Researcher: The target is ribosome hibernation promoting factor from Verrucomicrobiota.

Target sequence: MKLILSTHNVTLTKAIEDHILSRIDKLEHFDRFAINARVTLEHDHTKVTERAFSCSIRLAVPGPDLFAEDSESDLYAAIDVVSKKIEQQIRKRHNKYKARKHTEASSSKRKRQEAGI

Starting binder: QFDIRLDGDYVTVEYRPKPGDPKKSGLTLTFRINPDGTLDLIMLEIPYNNVSSKYDYLREKAIEIAEEFVKLIQ

Modeller: Every structure and outcome here is a computational prediction, assessed at the binding interface, and none is measured.

Researcher: The binder's Tyr55, in helix 1, hydrogen-bonds to target Glu17 and rests against Leu21. What does Tyr55Ser do?

Modeller: Predicted affinity is lower, so the starting binder remains our reference. Serine makes no lasting target contact, probably because it is too short to reach either partner.

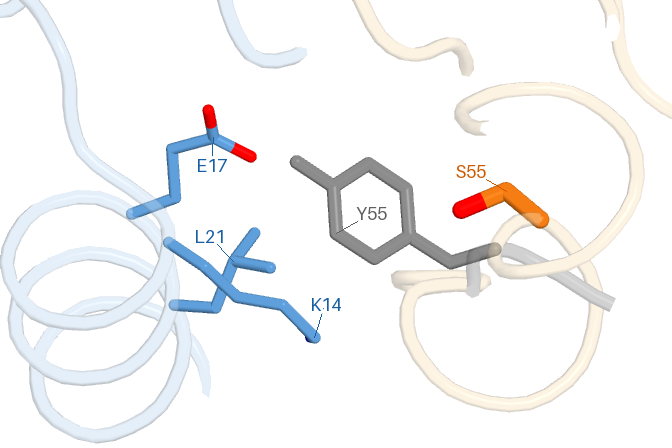
Tyr55Ser near target Lys14, Glu17 and Leu21, with the old side chain gray, the new one orange and target residues blue. In every panel, a dashed line is a polar contact in that particular model; the text counts only contacts that most of the models share.

Researcher: In binder strand 4, Leu44 pairs its backbone with target Leu5 and touches Leu5, Leu12 and Glu17. What about Leu44Tyr?

Modeller: It ranks far worse, and the binder cannot be placed reliably. The bulky ring may not fit where leucine does.

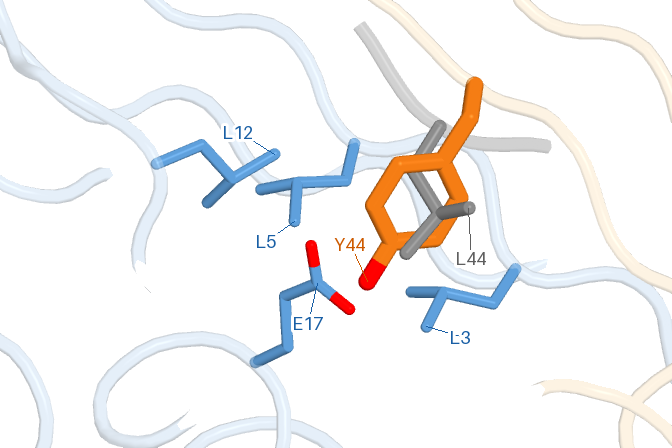
Leu44Tyr near target Leu5, Leu12 and Glu17.

Researcher: Next door, Glu45 lies against target Lys2 and Ile4, forming a salt bridge with the lysine. And Glu45Leu?

Modeller: Predicted binding is essentially unchanged, and the reference stays. Leucine touches both residues without the salt bridge, suggesting that the charge is dispensable.

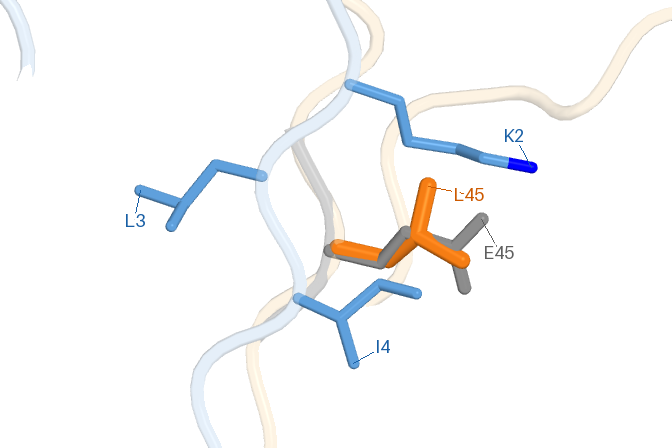
Glu45Leu beside target Lys2 and Ile4.

Researcher: Binder Leu41 meets target Leu12 through both backbone and side chain, while Arg59, in the binder's helix, touches target Lys14 and salt-bridges Glu17. How does Leu41Phe with Arg59Lys fare?

Modeller: The pair is predicted to weaken binding. Phenylalanine touches target Thr7 and Leu12 but loses the backbone hydrogen bond, and lysine keeps the salt bridge but leaves Lys14. Either loss could matter.

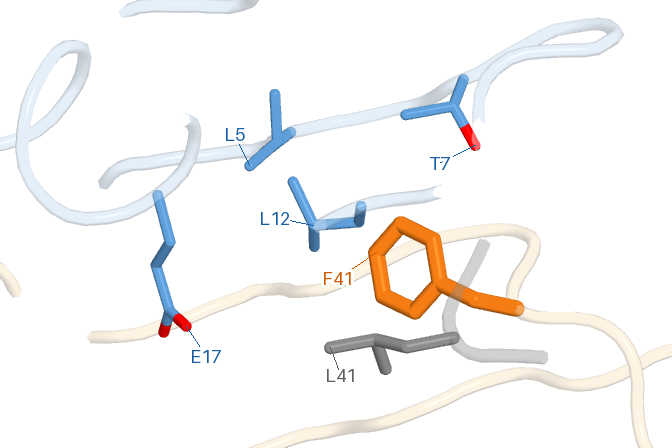
Leu41Phe near target Thr7 and Leu12.

Researcher: What if Glu45Gln and Arg59Glu alter the salt-bridge partners of target Lys2 and Glu17?

Modeller: That variant is far less likely to bind, by the model, and has no dependable placement. Since position 45 can spare its charge, I suspect repulsion between binder Glu59 and target Glu17, though that substitution isn't isolated.

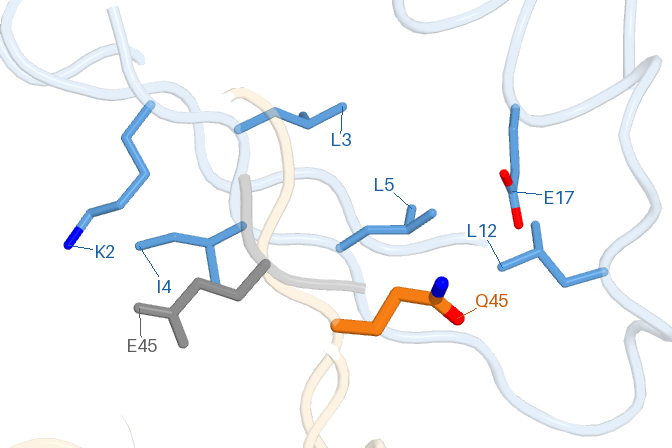
Glu45Gln near target Lys2 and Ile4.

Researcher: Leu41Asp and Leu44Phe replace two leucines that touch target Leu12. What follows?

Modeller: Predicted binding is greatly reduced, leaving the bound arrangement uncertain. A charge beside a hydrophobic residue, a crowding ring at 44, or both could be responsible.

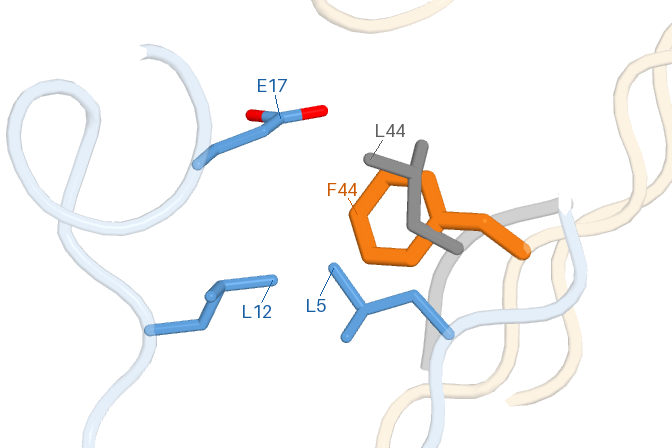
Leu44Phe with target Leu5, Leu12 and Glu17.

Researcher: Binder Ile46, in strand 4, pairs with target Leu3 and touches Leu3 and Leu21. The binder helix's Asp56 salt-bridges target Lys14 but sits near the like-charged Asp18. What about Ile46Val with Asp56Leu?

Modeller: It ranks worse. The shorter valine holds Leu3 but loses Leu21, and leucine only grazes Lys14. Lost packing and the lost salt bridge may outweigh any relief from repulsion.

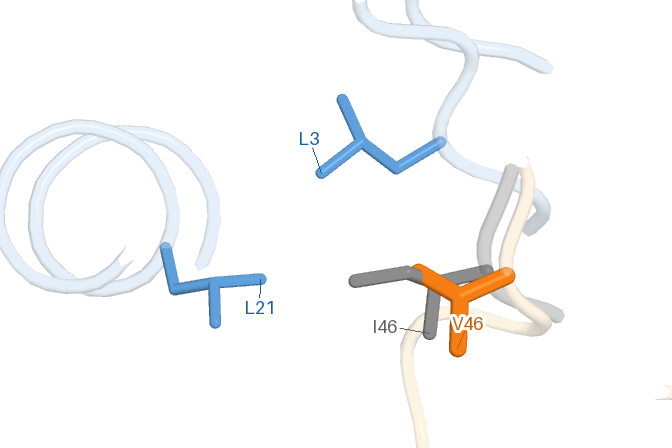
Ile46Val beside target Leu3 and Leu21.

Researcher: Suppose Asp56Leu comes with Leu41Lys instead, changing the partners of target Lys14 and Leu12.

Modeller: Predicted affinity is much lower, and no convincing complex emerges. Lysine may be poorly suited beside Leu12, compounding the removal of the aspartate.

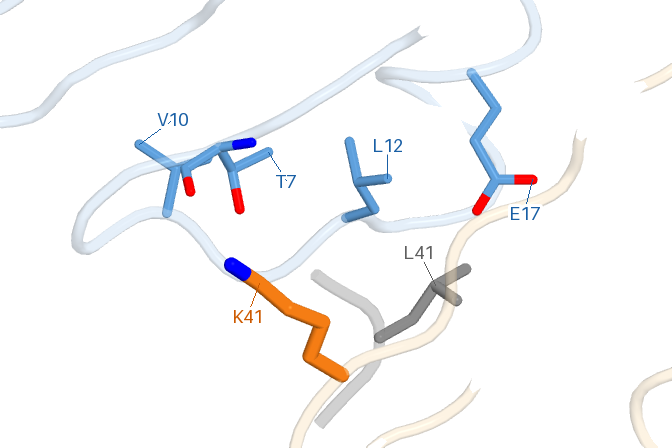
Leu41Lys, laid onto the reference pose, near target Thr7, Val10 and Leu12.

Researcher: And Arg59Lys alone, where arginine reaches target Lys14 and Glu17?

Modeller: Predicted binding is reduced. The Glu17 salt bridge survives, but packing against both residues goes, as does binder Leu41's backbone bond to target Leu12. Arginine's broad tip apparently supplies more than charge.

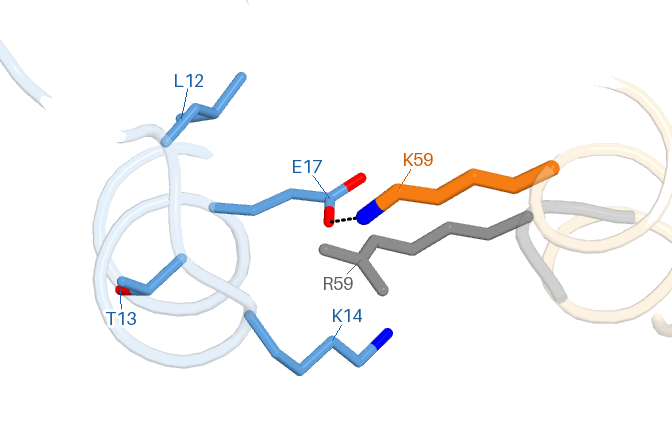
Arg59Lys near target Lys14 and Glu17.

Researcher: In strand 4, Met43 only brushes target Ile4, Leu5, Ser6 and Leu12. How does Met43Phe do alongside Ile46Asp, at the contact with target Leu3 and Leu21?

Modeller: The variant ranks far worse, without a trustworthy pose. Burying a carboxylate between leucines is a plausible cause, although phenylalanine may contribute.

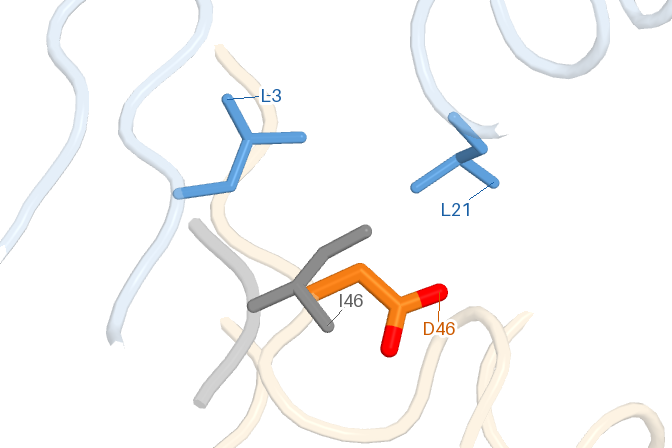
Ile46Asp, laid onto the reference pose, beside target Leu3 and Leu21.

Researcher: What if Ile46Asp accompanies Glu45Asp, which shortens the side chain lying against target Lys2 and Ile4?

Modeller: Binding is again predicted to weaken sharply, with no reliable placement. The shared Asp46 is the likeliest cause, though neither variant isolates it. The starting binder is still the reference.

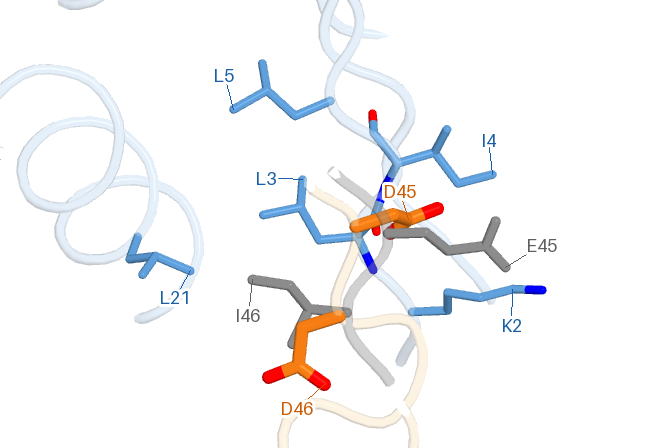
Glu45Asp and Ile46Asp, laid onto the reference pose, near target Lys2, Leu3, Ile4 and Leu21.

Researcher: Leu29, in binder strand 3, has no consistent target contact. What about Leu29Tyr with Leu41Ala, which trims the side chain against target Leu12?

Modeller: Predicted affinity is higher, and this becomes the reference. Tyrosine leans against target Glu17 and hydrogen-bonds to it, while alanine keeps just the backbone bond to Leu12. The added reach may outweigh the lost packing, but I can't separate the two substitutions.

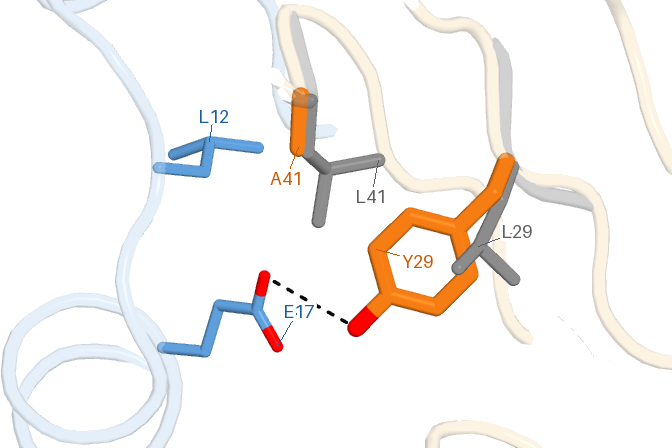
Leu41Ala and Leu29Tyr with target Leu12 and Glu17.

Researcher: From there, what do Ala41Lys and Met43Asn do to that backbone bond and methionine's faint contacts?

Modeller: Predicted binding is greatly reduced. The binder shifts, with Lys41 touching target His8 and Asn43 hydrogen-bonding to target Ser6. The Leu12 bond disappears, along with binder Tyr29's hold on Glu17. This fits a poor tolerance for charge at 41, though it never changes alone.

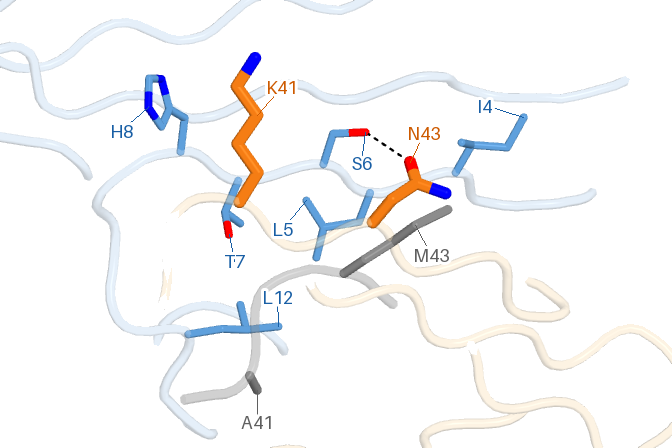
Met43Asn and Ala41Lys near target Ser6, His8 and Leu12.

Researcher: How about Met43Tyr at that loosely engaged position, plus Leu44Met, where leucine now touches target Leu5 and Glu17?

Modeller: Together they are predicted to strengthen binding, and both enter the reference. Tyrosine settles against target Ile4 and Ser6, and methionine preserves leucine's contacts and backbone bond. The ring may cover the target strand better, while a flexible chain may fit at 44 where rings seem not to.

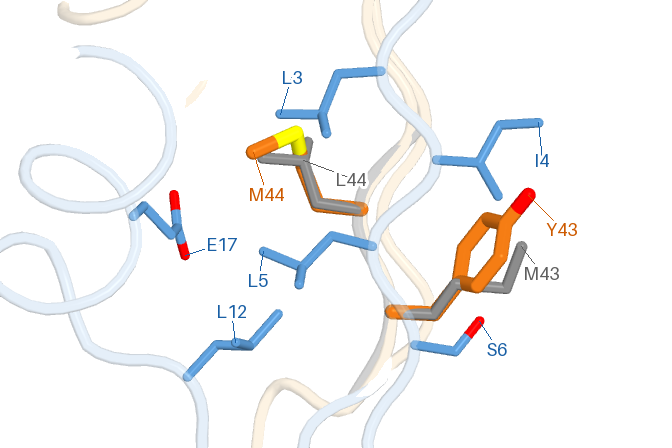
Leu44Met and Met43Tyr near target Ile4, Leu5, Ser6 and Glu17.

Researcher: Pro47, at the end of strand 4, just skims target Met1 and Lys2. What does Pro47Asp do?

Modeller: It ranks better and is carried forward. Aspartate's contacts are equally faint, and binder Tyr48 loses touch with target Glu28, so the contacts don't explain the gain. Attraction to Lys2 is one possibility.

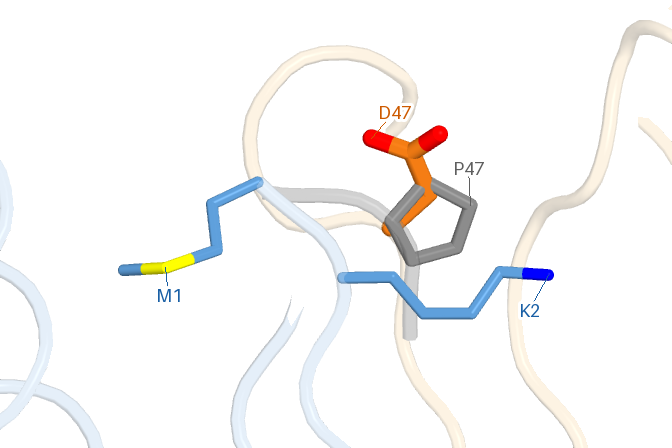
Pro47Asp beside target Met1 and Lys2.

Researcher: Binder Ile42 hydrogen-bonds through its backbone to target Thr7. What about Ile42Leu with Arg59Val, at the contact with target Lys14 and Glu17?

Modeller: By the model, that variant is far less likely to bind. Leucine retains the Thr7 bonds, whereas valine scarcely reaches Glu17, so losing arginine's salt bridge and packing is the likelier cause.

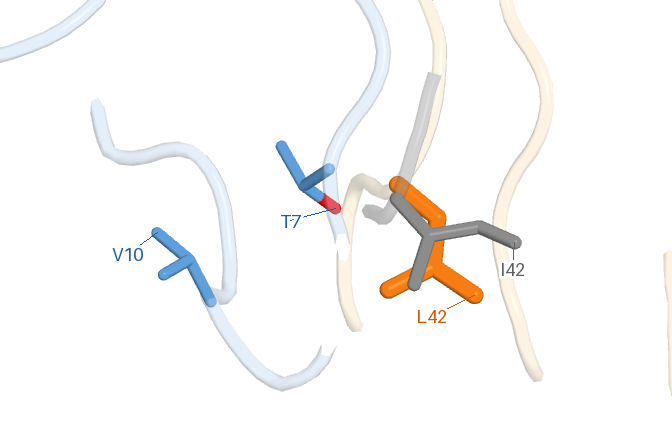
Ile42Leu near target Thr7 and Val10.

Researcher: Tyr29Leu and Tyr43His replace the rings against target Glu17 and against target Ile4 and Ser6. How does that compare?

Modeller: Predicted affinity is lower. Leucine hardly meets Glu17, and histidine trades packing for hydrogen bonds to target Ser6 and the Leu5 backbone. Those bonds apparently don't make up for the two tyrosines.

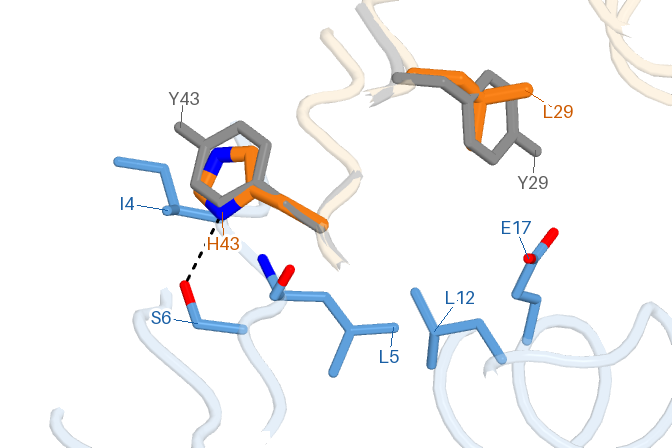
Tyr43His and Tyr29Leu near target Ile4, Leu5, Ser6 and Glu17.

Researcher: And Tyr29Asn with Ile42Thr, changing the partners of target Glu17 and Thr7?

Modeller: It ranks about the same, so the reference stays. Asparagine has no stable target contact, and the strand slips: binder Thr42 pairs with target Asn9 and Val10, and binder Met44 with target Thr7. The new pairing may offset the losses.

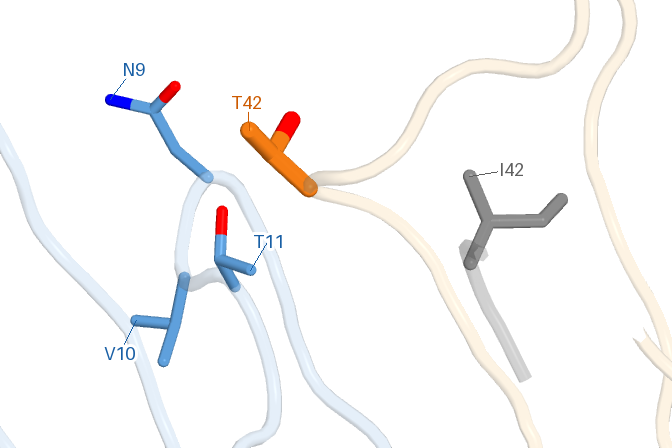
Ile42Thr, with the reference binder laid onto the new pose, near target Asn9, Val10 and Thr11.

Researcher: Which design ranks best overall?

Modeller: The one carrying Leu29Tyr, Leu41Ala, Met43Tyr, Leu44Met and Pro47Asp. It ranks far better than the start, with a confidently predicted interface.

Its sequence is: QFDIRLDGDYVTVEYRPKPGDPKKSGLTYTFRINPDGTLDAIYMEIDYNNVSSKYDYLREKAIEIAEEFVKLIQ

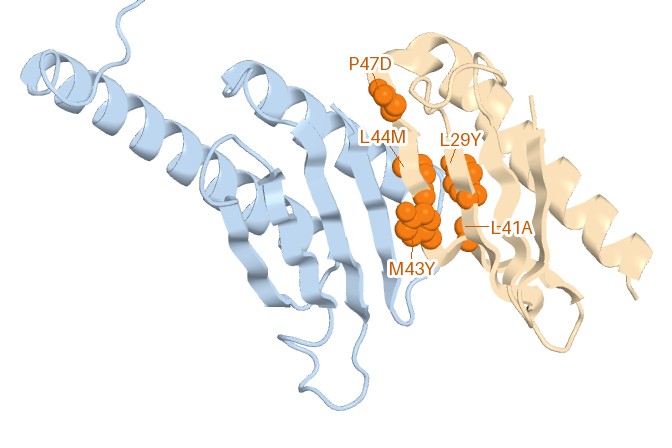
The final complex, with the target pale blue, the binder pale orange and side chains that differ from the start as orange spheres.

Researcher: What does this target want from a binder?

Modeller: The predictions favor a strand whose backbone at 41, 42, 44 and 46 pairs with target Leu12, Thr7, Leu5 and Leu3. Along it, they favor a small, uncharged residue at 41, tyrosine at 43, methionine or leucine at 44, isoleucine at 46 and aspartate at 47. Position 45 accepts glutamate or leucine.

Beside the strand, they favor surrounding target Glu17 with binder Tyr29, Tyr55 and Arg59, while binder Asp56 meets target Lys14. They argue against charges at 41 or 46, aromatic rings at 44, a tiny side chain at 55 and replacing Arg59, even with lysine. Many of these preferences rest on paired substitutions, so the evidence is most direct at 44, 45, 47, 55 and 59.